# Mutating a minibinder against a Curtobacterium DUF4304 protein

The target was a DUF4304 domain-containing protein from an unclassified Curtobacterium, and the sequence used may represent a single domain of it.

Target sequence: MGRVPRPRGQAGLMGVPRYLRDALRDVVGPAVRAHGYCGTSPTWRKTSDLGDVSVITVQSSAWNSADSGSCVVNLGVAPRPWLDRELLAGDSAPGRRDRPGASECLWWCRVHPQTSIDPHREQWWCYHDEPSAQQVAEAIVTALESTWFATLDALLVPDEFRRRLLAGDPGFEMWGDDPSELDGLLRRMGR

Starting minibinder, 64 residues: MEVRIRKLNEKEYEVEFPEIGKRLTFALDESLIIFWRSIRQVTDRKEDLKRVAEEYAKFLESLR

The two are predicted to dock like this:
């Protein structure tokens, strides 16, 4: 996979605009660390005793300056057997198996703001100054605390992850159509 | 299903499935991995996925 170019504003050197970056560091960071996550904005990870990894990443879509833009949250959970698959062999760094991106996980979900009047239309959080960026970060924490921490923690429990995968719950859509491949993975996750 | 893709603004675009009222919003520089994960959450039918790929290619061409 080639490098994905980030949008470039004339005002910023960072991939995450300044007001959002600061709000993520000051508001989201402490909340996720209190829930057992490690890392620095925009990405935090929680690793279970078995080596399964949960990922929270705030993705900035674009920005016109260092101070304004929009974002969403990507969540992922990867069991250790998934991370150890030969299919990830193209990543040459030895530590990459322990630090997956959200989209590289077996389970993946994107979180959008709930303020949409049309629940069938996905929207992104928007900010244009320091107070609105802080409000976005607070909304992200609220979503995590009300819904997603519990979901992510459940997915870090191997029997529950397996049950949800077999049930066809949302989030596993990229997992393959090959039954023998699925059986092999399930056996390794059944540890 | 019918698929429509349109630019929303300088930074975002929308993929719409009118028959089911579903609308997905993506960054213009969205990774293909996330794009396809999102689309597969709407439909796993091969005909639909092919239609999306065709419309996405047309959309990218229209941005030139």
């Amino acid at each position: 996979m080639g490098r994905v170019p980030r949008p470039r504003g004339q005002a910023g050197l960072m991939g995450v605009p300044r007001y959002l970056r600061d709000a993520l560091r000051d508001v989201v960071g402490p909340a996720v660390r209190a829930h057992g996550y490690c890392g620095t904005s925009p990405t935090w990870r929680k690793t279970s005793d078995l080596g399964d990894v949960s990922v929270i990443t705030v993705q900035s879509s674009a920005w016109n300056s260092a101070d304004s833009g929009s974002c969403v949250v990507n969540l992922g959970v990867a069991p250790r057997p998934w991370l150890d698959r030969e299919l990830l062999a193209g990543d040459s760094a030895p530590g990459r198996r322990d630090r997956p991106g959200a989209s590289e996980c077996l389970w993946w979900c994107r979180v959008h703001p709930q303020t949409s009047i049309d629940p069938h239309r996905e929207q992104w959080w928007c900010y244009h100054d320091e107070p609105s960026a802080q409000q976005v970060a607070e909304a992200i924490v609220t979503a995590l605390e009300s819904t997603w921490f519990a979901t992510l923690d459940a997915l870090l429990v191997p029997d529950e992850f397996r049950r949800r995968l077999l049930a066809g719950d949302p989030g596993f859509e990229m997992w393959g159509d090959d039954p023998s491949e699925l059986d092999g993975l399930l056996r390794r996750m059944g540890r | 299903m019918e698929v429509r893709i349109r630019k929303l603004n300088e930074k975002e675009y929308e993929v719409e499935f009118p028959e089911i009222g579903k609308r997905l919003t993506f960054a213009l520089d969205e990774s293909l991995i996330i794009f396809w994960r999102s689309i597969r959450q709407v439909t796993d039918r091969k005909e639909d996925l092919k239609r999306v790929a065709e419309e996405y290619a047309k959309f990218l061409e229209s941005l030139r």

The site on the target included strand residues Q59, S70, W108, R110 and W124, the helical S103, and loops around W63, R121 and E173. The binder faced it mainly with its third strand, its first helix and the loop between them.

Each step mutated the baseline, the best design up to that point. All structures were predicted by computer, and the outcomes came from assessing their interfaces, with nothing measured experimentally.

## Step 1: E30H + I34R + Q41E

In the binder's loop, E30 hydrogen-bonded to target Q59 and formed a salt bridge with R110. On its helix, I34 lay against target S103 and W108, and Q41 bonded to target E173 and the W108 backbone.

The variant ranked far worse and could not be placed reliably on the target. No single mutation could be blamed.

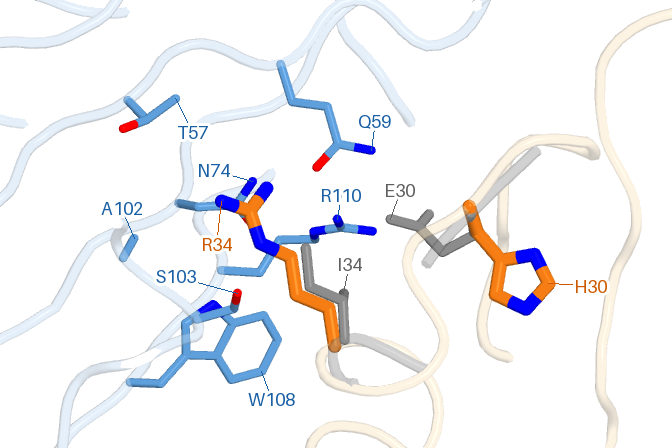
I34R and E30H overlaid on the earlier pose near target Q59, S103, W108 and R110, with old side chains gray, new ones orange and target residues blue. These views use one predicted model apiece and draw its polar contacts as dashes; the text counts only contacts that most of the models share.

## Step 2: Q41S

Binder Q41, which touched and hydrogen-bonded to target W108 and E173, became serine. This ranked far worse than the start.

S41 kept only its packing against E173, while binder R23 gained a salt bridge to target D118. Serine was probably too short to reach glutamine's polar partners.

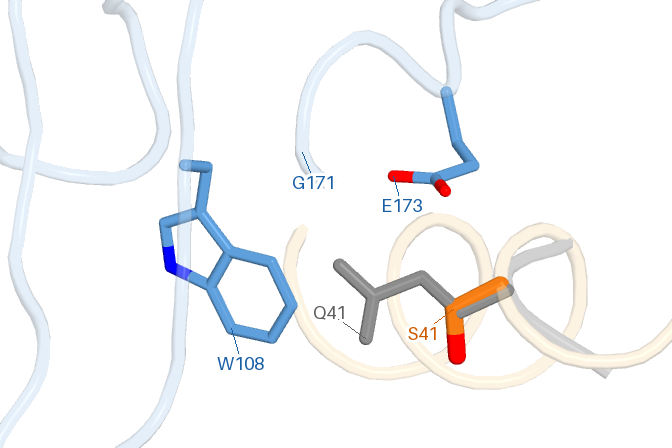
Q41S beside target W108, G171 and E173.

## Step 3: E30R

Arginine replaced binder E30, the partner of target Q59 and R110. The result ranked far worse, with no dependable binding pose. A positive charge facing R110 would plausibly have turned attraction into repulsion.

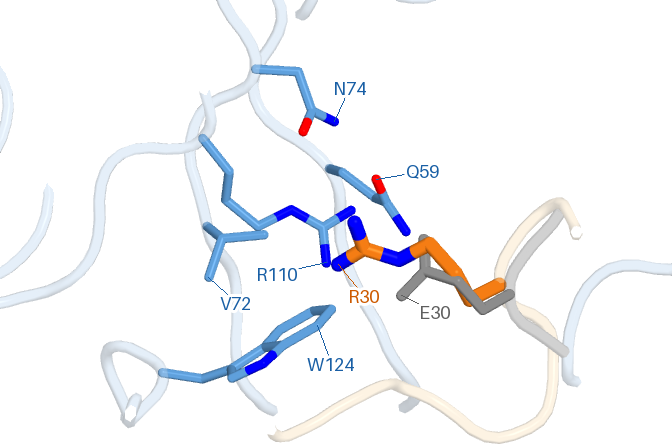
E30R overlaid on the earlier pose near target Q59, R110 and W124.

## Step 4: D29S

Binder D29, a loop residue without a consistent target contact, became serine. The design ranked far worse, and its placement was uncertain. The contacts did not explain this, though aspartate may have helped shape the turn into the helix.

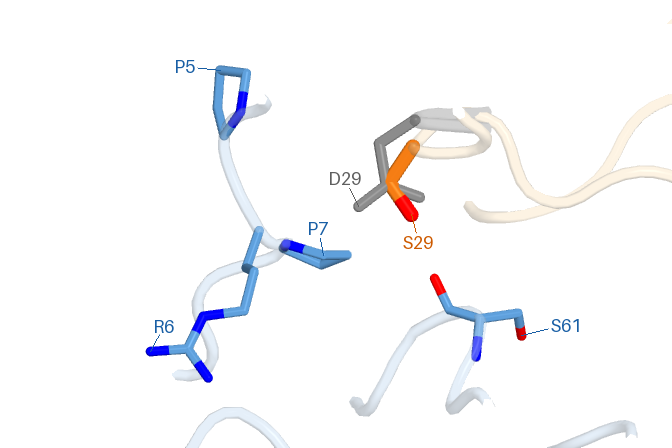
D29S overlaid on the earlier pose near target P5, R6, P7 and S61.

## Step 5: E30Y

Tyrosine took the place of binder E30 opposite target Q59 and R110. It ranked far worse, leaving the pose unresolved. Tyrosine can hydrogen-bond but is bulky and neutral, so this and E30R suggested a need for negative charge here.

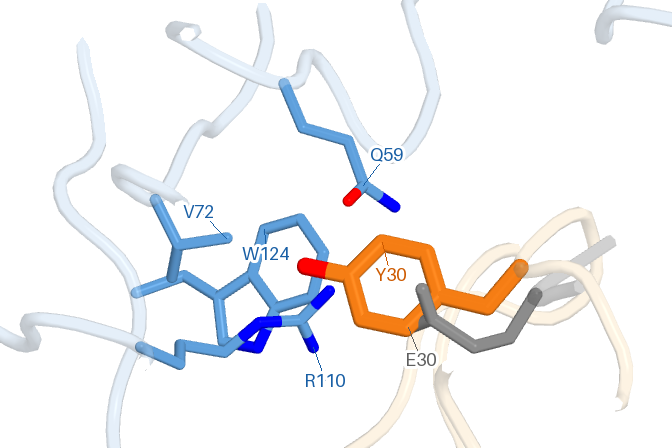
E30Y overlaid on the earlier pose near target Q59, V72, R110 and W124.

## Step 6: R23M + E30D + I33N

Binder R23, in the third strand, paired its backbone with target H120 and E122 while lying against the similarly charged R121. Binder E30 engaged target Q59 and R110, and binder I33 rested on target S103.

The combination ranked better and became the baseline. M23 kept the pairing and packing without the like charge, D30 kept glutamate's partners, and N33 hydrogen-bonded to the S103 backbone. Binder T25 gained a backbone bond to target E122, while binder Q41 lost its contacts with target W108. Reduced repulsion and the added bonds may have helped, but this step could not separate the mutations.

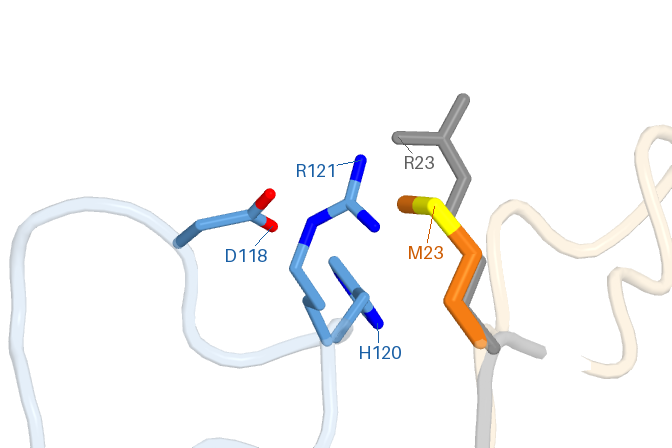
R23M beside target D118, H120 and R121.

## Step 7: K22G + F26I + R37Q

In the binder's third strand, K22 grazed target H120 and E122, and F26 grazed R110 and W124. The binder's helical R37 bonded to the target backbone at S103, C105, L106, G171 and E173.

Against the new baseline this ranked far worse, and no trustworthy complex emerged. Either disrupting the arginine's network or loosening the strand could have been responsible.

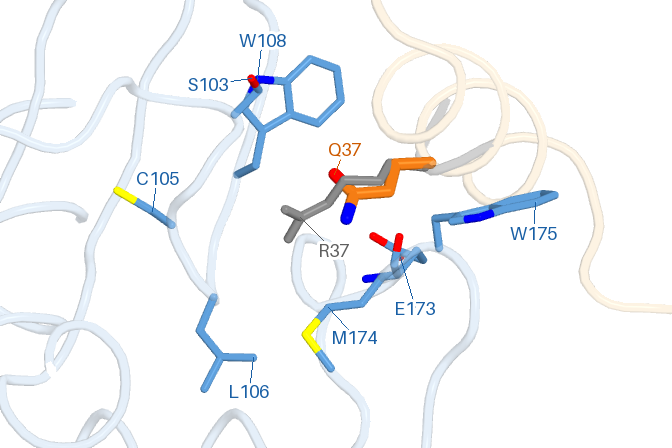
R37Q overlaid on the earlier pose near target S103, C105, L106, W108 and M174.

## Step 8: E10L + N33I + S38W

Binder E10 and S38 lightly touched target W63 and W108, respectively, while binder N33 bonded to the target's S103 backbone. The trio ranked far worse, without a convincing pose. Isoleucine cannot make asparagine's side-chain bond, and tryptophan may have crowded W108, but neither effect was isolated.

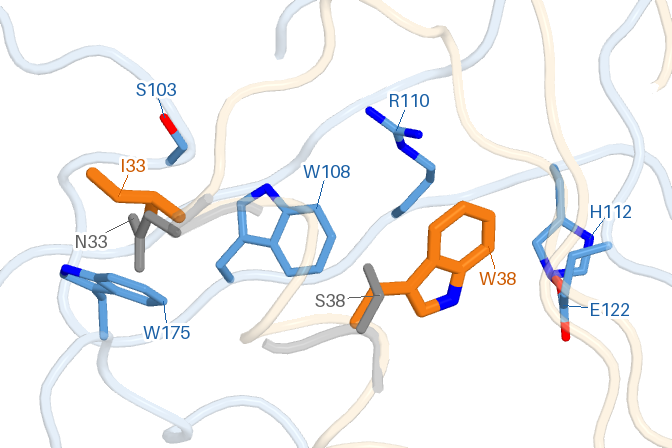
S38W and N33I with target S103, W108, R110 and W175.

## Step 9: R6E + F26H + L32H

R6, in the binder's first strand, sat near the positive target R121. Binder F26 brushed target R110 and W124, and binder L32 brushed target W175.

These mutations ranked far worse, and the binder's position was unclear. Glutamate near R121 looked chemically reasonable, so the cost may have come from putting histidines where hydrophobic residues supported the binder's fold.

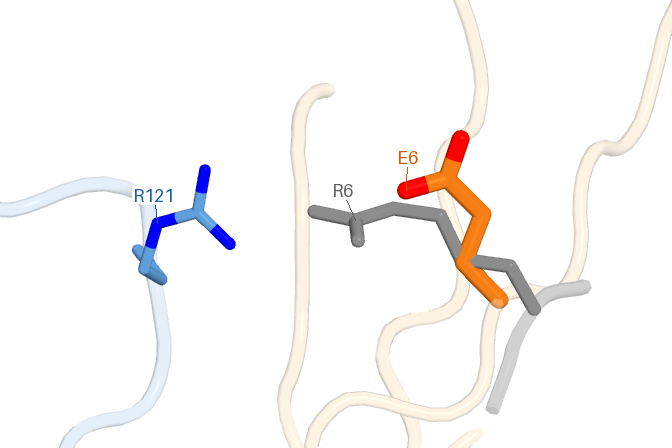
R6E overlaid on the earlier pose near target R121.

## Step 10: R6G + E10Q + N33Q

This step altered binder R6 near target R121, binder E10 at the edge of target W63, and binder N33, bonded to the target's S103 backbone. It ranked far worse.

G6 and Q10 made no lasting contacts, and Q33 packed against S103 and bonded to it without the backbone interaction. The longer amide may have fitted less well, or glycine may have weakened the first strand.

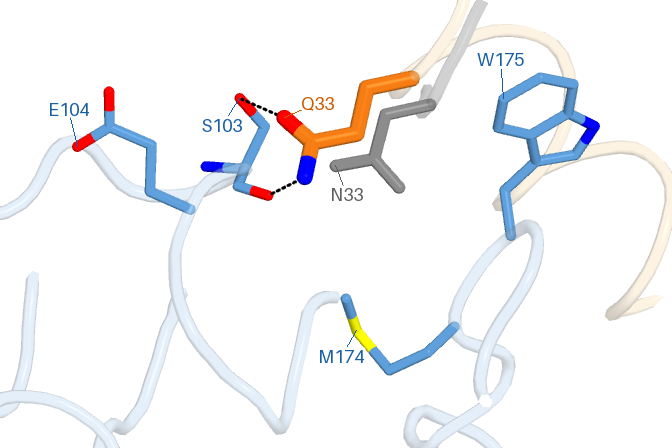
N33Q beside target S103, E104, M174 and W175.

## Step 11: E14W

In the binder's second strand, E14 formed a salt bridge with target R121. With tryptophan there, the design ranked worse.

W14 scarcely reached R121. Binder K11 gained packing against target A62, and binder R6 no longer sat close to R121, but these changes apparently did not repay the lost salt bridge.

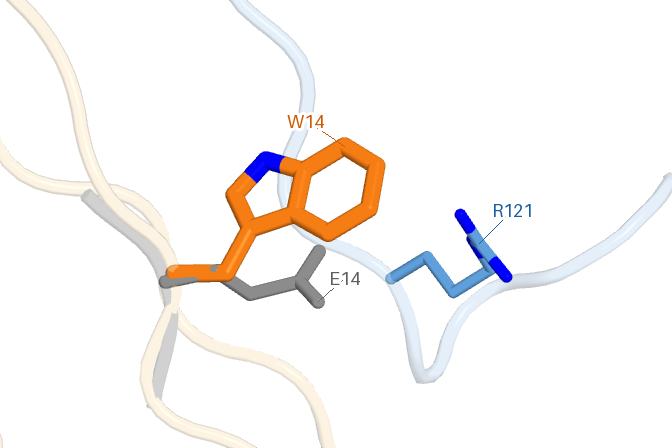
E14W beside target R121.

## Step 12: D30E

Binder D30, which engaged target Q59 and R110, reverted to glutamate. That extra methylene made the design rank far worse.

E30 made the same hydrogen bond and salt bridge, so the contacts alone offered no explanation. The shorter side chain perhaps held the loop in a better geometry. This reversal did isolate a benefit of D30, at least alongside M23 and N33.

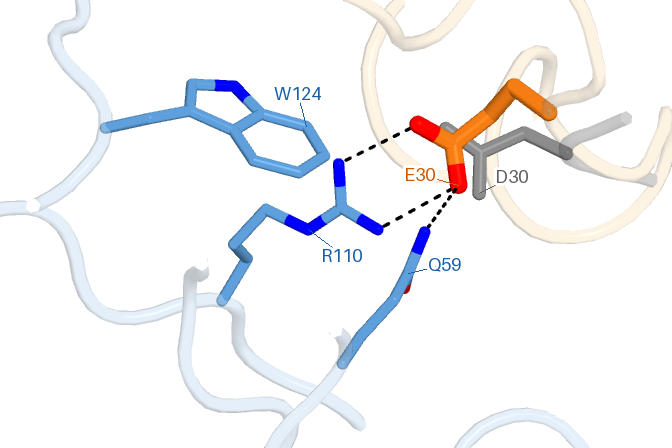
D30E beside target Q59, R110 and W124.

## Step 13: K11I + E14Q + I34S

Binder K11 leaned on target W63, binder E14 paired with target R121, and binder I34 covered target S103 and W108. Mutating them together ranked far worse and gave no reliable arrangement. Neutralizing the acid and removing hydrophobic cover from W108 were both plausible costs.

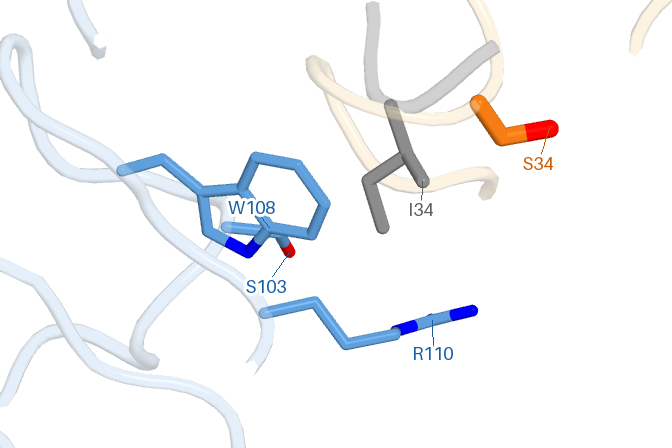
I34S with target S103, W108 and R110.

## Step 14: M23R + D30E + Q41M

Binder M23 lay along target H120 to E122, binder D30 met target Q59 and R110, and binder Q41 bonded to target E173. The variant ranked far worse, with its pose in doubt. D30E had already been costly alone, and restoring positive charge beside R121 or removing the Q41 amide may have added to that.

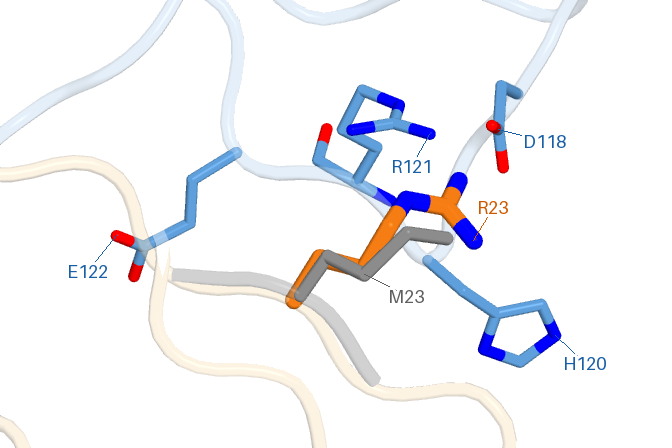
M23R overlaid on the earlier pose near target D118, H120, R121 and E122.

## Step 15: M23V

Valine replaced binder M23, which paired with the backbone of target H120 and E122 and rested against R121. The design ranked better, and V23 was carried forward.

The contacts stayed the same and so did not account for the gain. Valine is β-branched and favors strands, so it may have steadied the backbone for pairing.

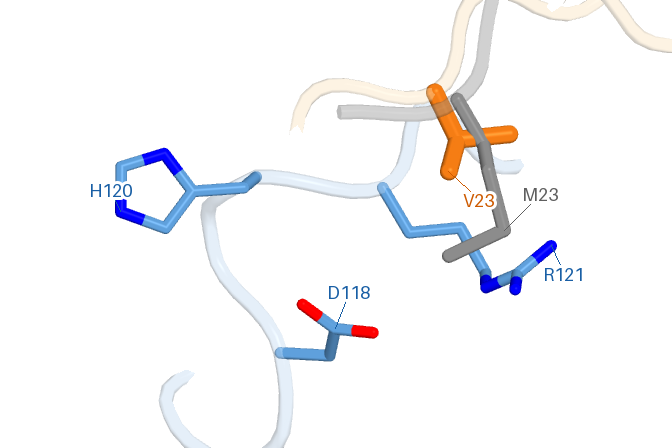
M23V beside target D118, H120 and R121.

## Step 16: R37Q

Binder R37 bonded to the backbone of target S103, C105, L106 and G171 and lay against W108 and M174. Glutamine in its place ranked far worse.

Q37 bonded to the backbone of W108, G171 and M174, giving up S103, C105 and L106. Binder N33 also lost its S103 bond and touched target M174 instead. Arginine's reach and multiple donors probably tied together target segments that glutamine could not span.

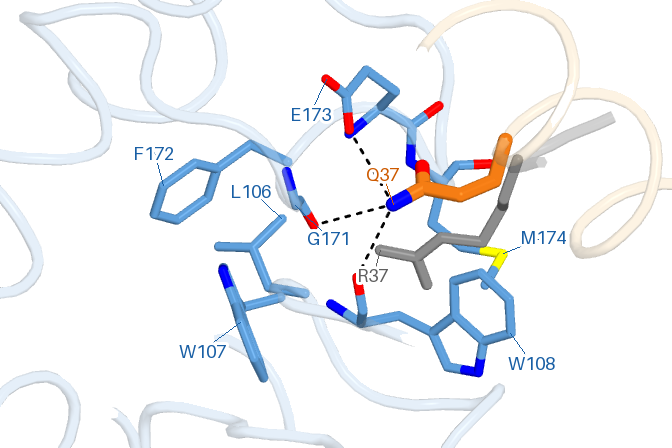
R37Q beside target L106, W108, G171, E173 and M174.

## Step 17: E12R + K22E + R40Q

Binder E12 hydrogen-bonded to target S70, binder K22 skimmed target H120 and E122, and binder R40 rested on target E173. This set ranked far worse and yielded no credible pose. Losing the S70 bond, placing an acid near E122 or removing positive charge near E173 could each have contributed.

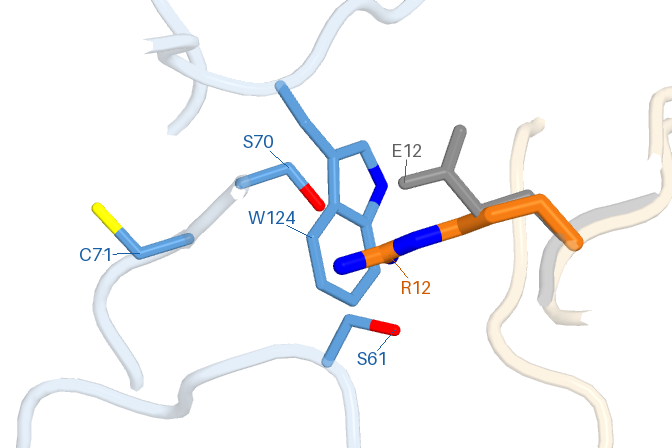
E12R overlaid on the earlier pose near target S61, S70, C71 and W124.

## The final design: R23V + E30D + I33N

The best design came from step 15. It ranked far better than the start, and its interface was predicted with confidence.

Final sequence: MEVRIRKLNEKEYEVEFPEIGKVLTFALDDSLNIFWRSIRQVTDRKEDLKRVAEEYAKFLESLR

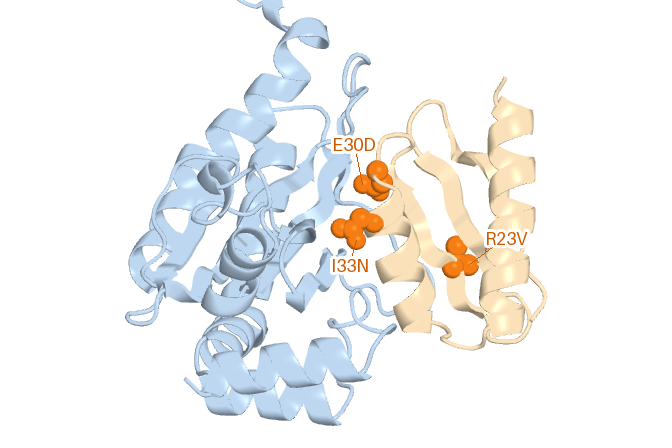
The whole final complex, with the target pale blue, the binder pale orange and the side chains changed from the start as orange spheres.

## What this target wants from a binder

The predictions favored a binder strand paired with the target's H120 to E122 backbone through positions 23 and 25. At 23, beside target R121, neutral valine did best, and binder E14 supplied that arginine with a countercharge. In the binder's loop, they favored a short acid at 30 facing target Q59 and R110, and aspartate over serine at 29.

On the binder's helix, they favored arginine at 37 to reach the target backbone and glutamine at 41 to bond with target E173. The best design also had N33 bonded to target S103 and hydrophobic I34 against target W108, though neither position was mutated alone.

The predictions argued against arginine, tyrosine or even glutamate at binder position 30, shorter side chains at 37 and 41, and tryptophan at 14. Even residues with little target contact, such as D29, were not necessarily free to change.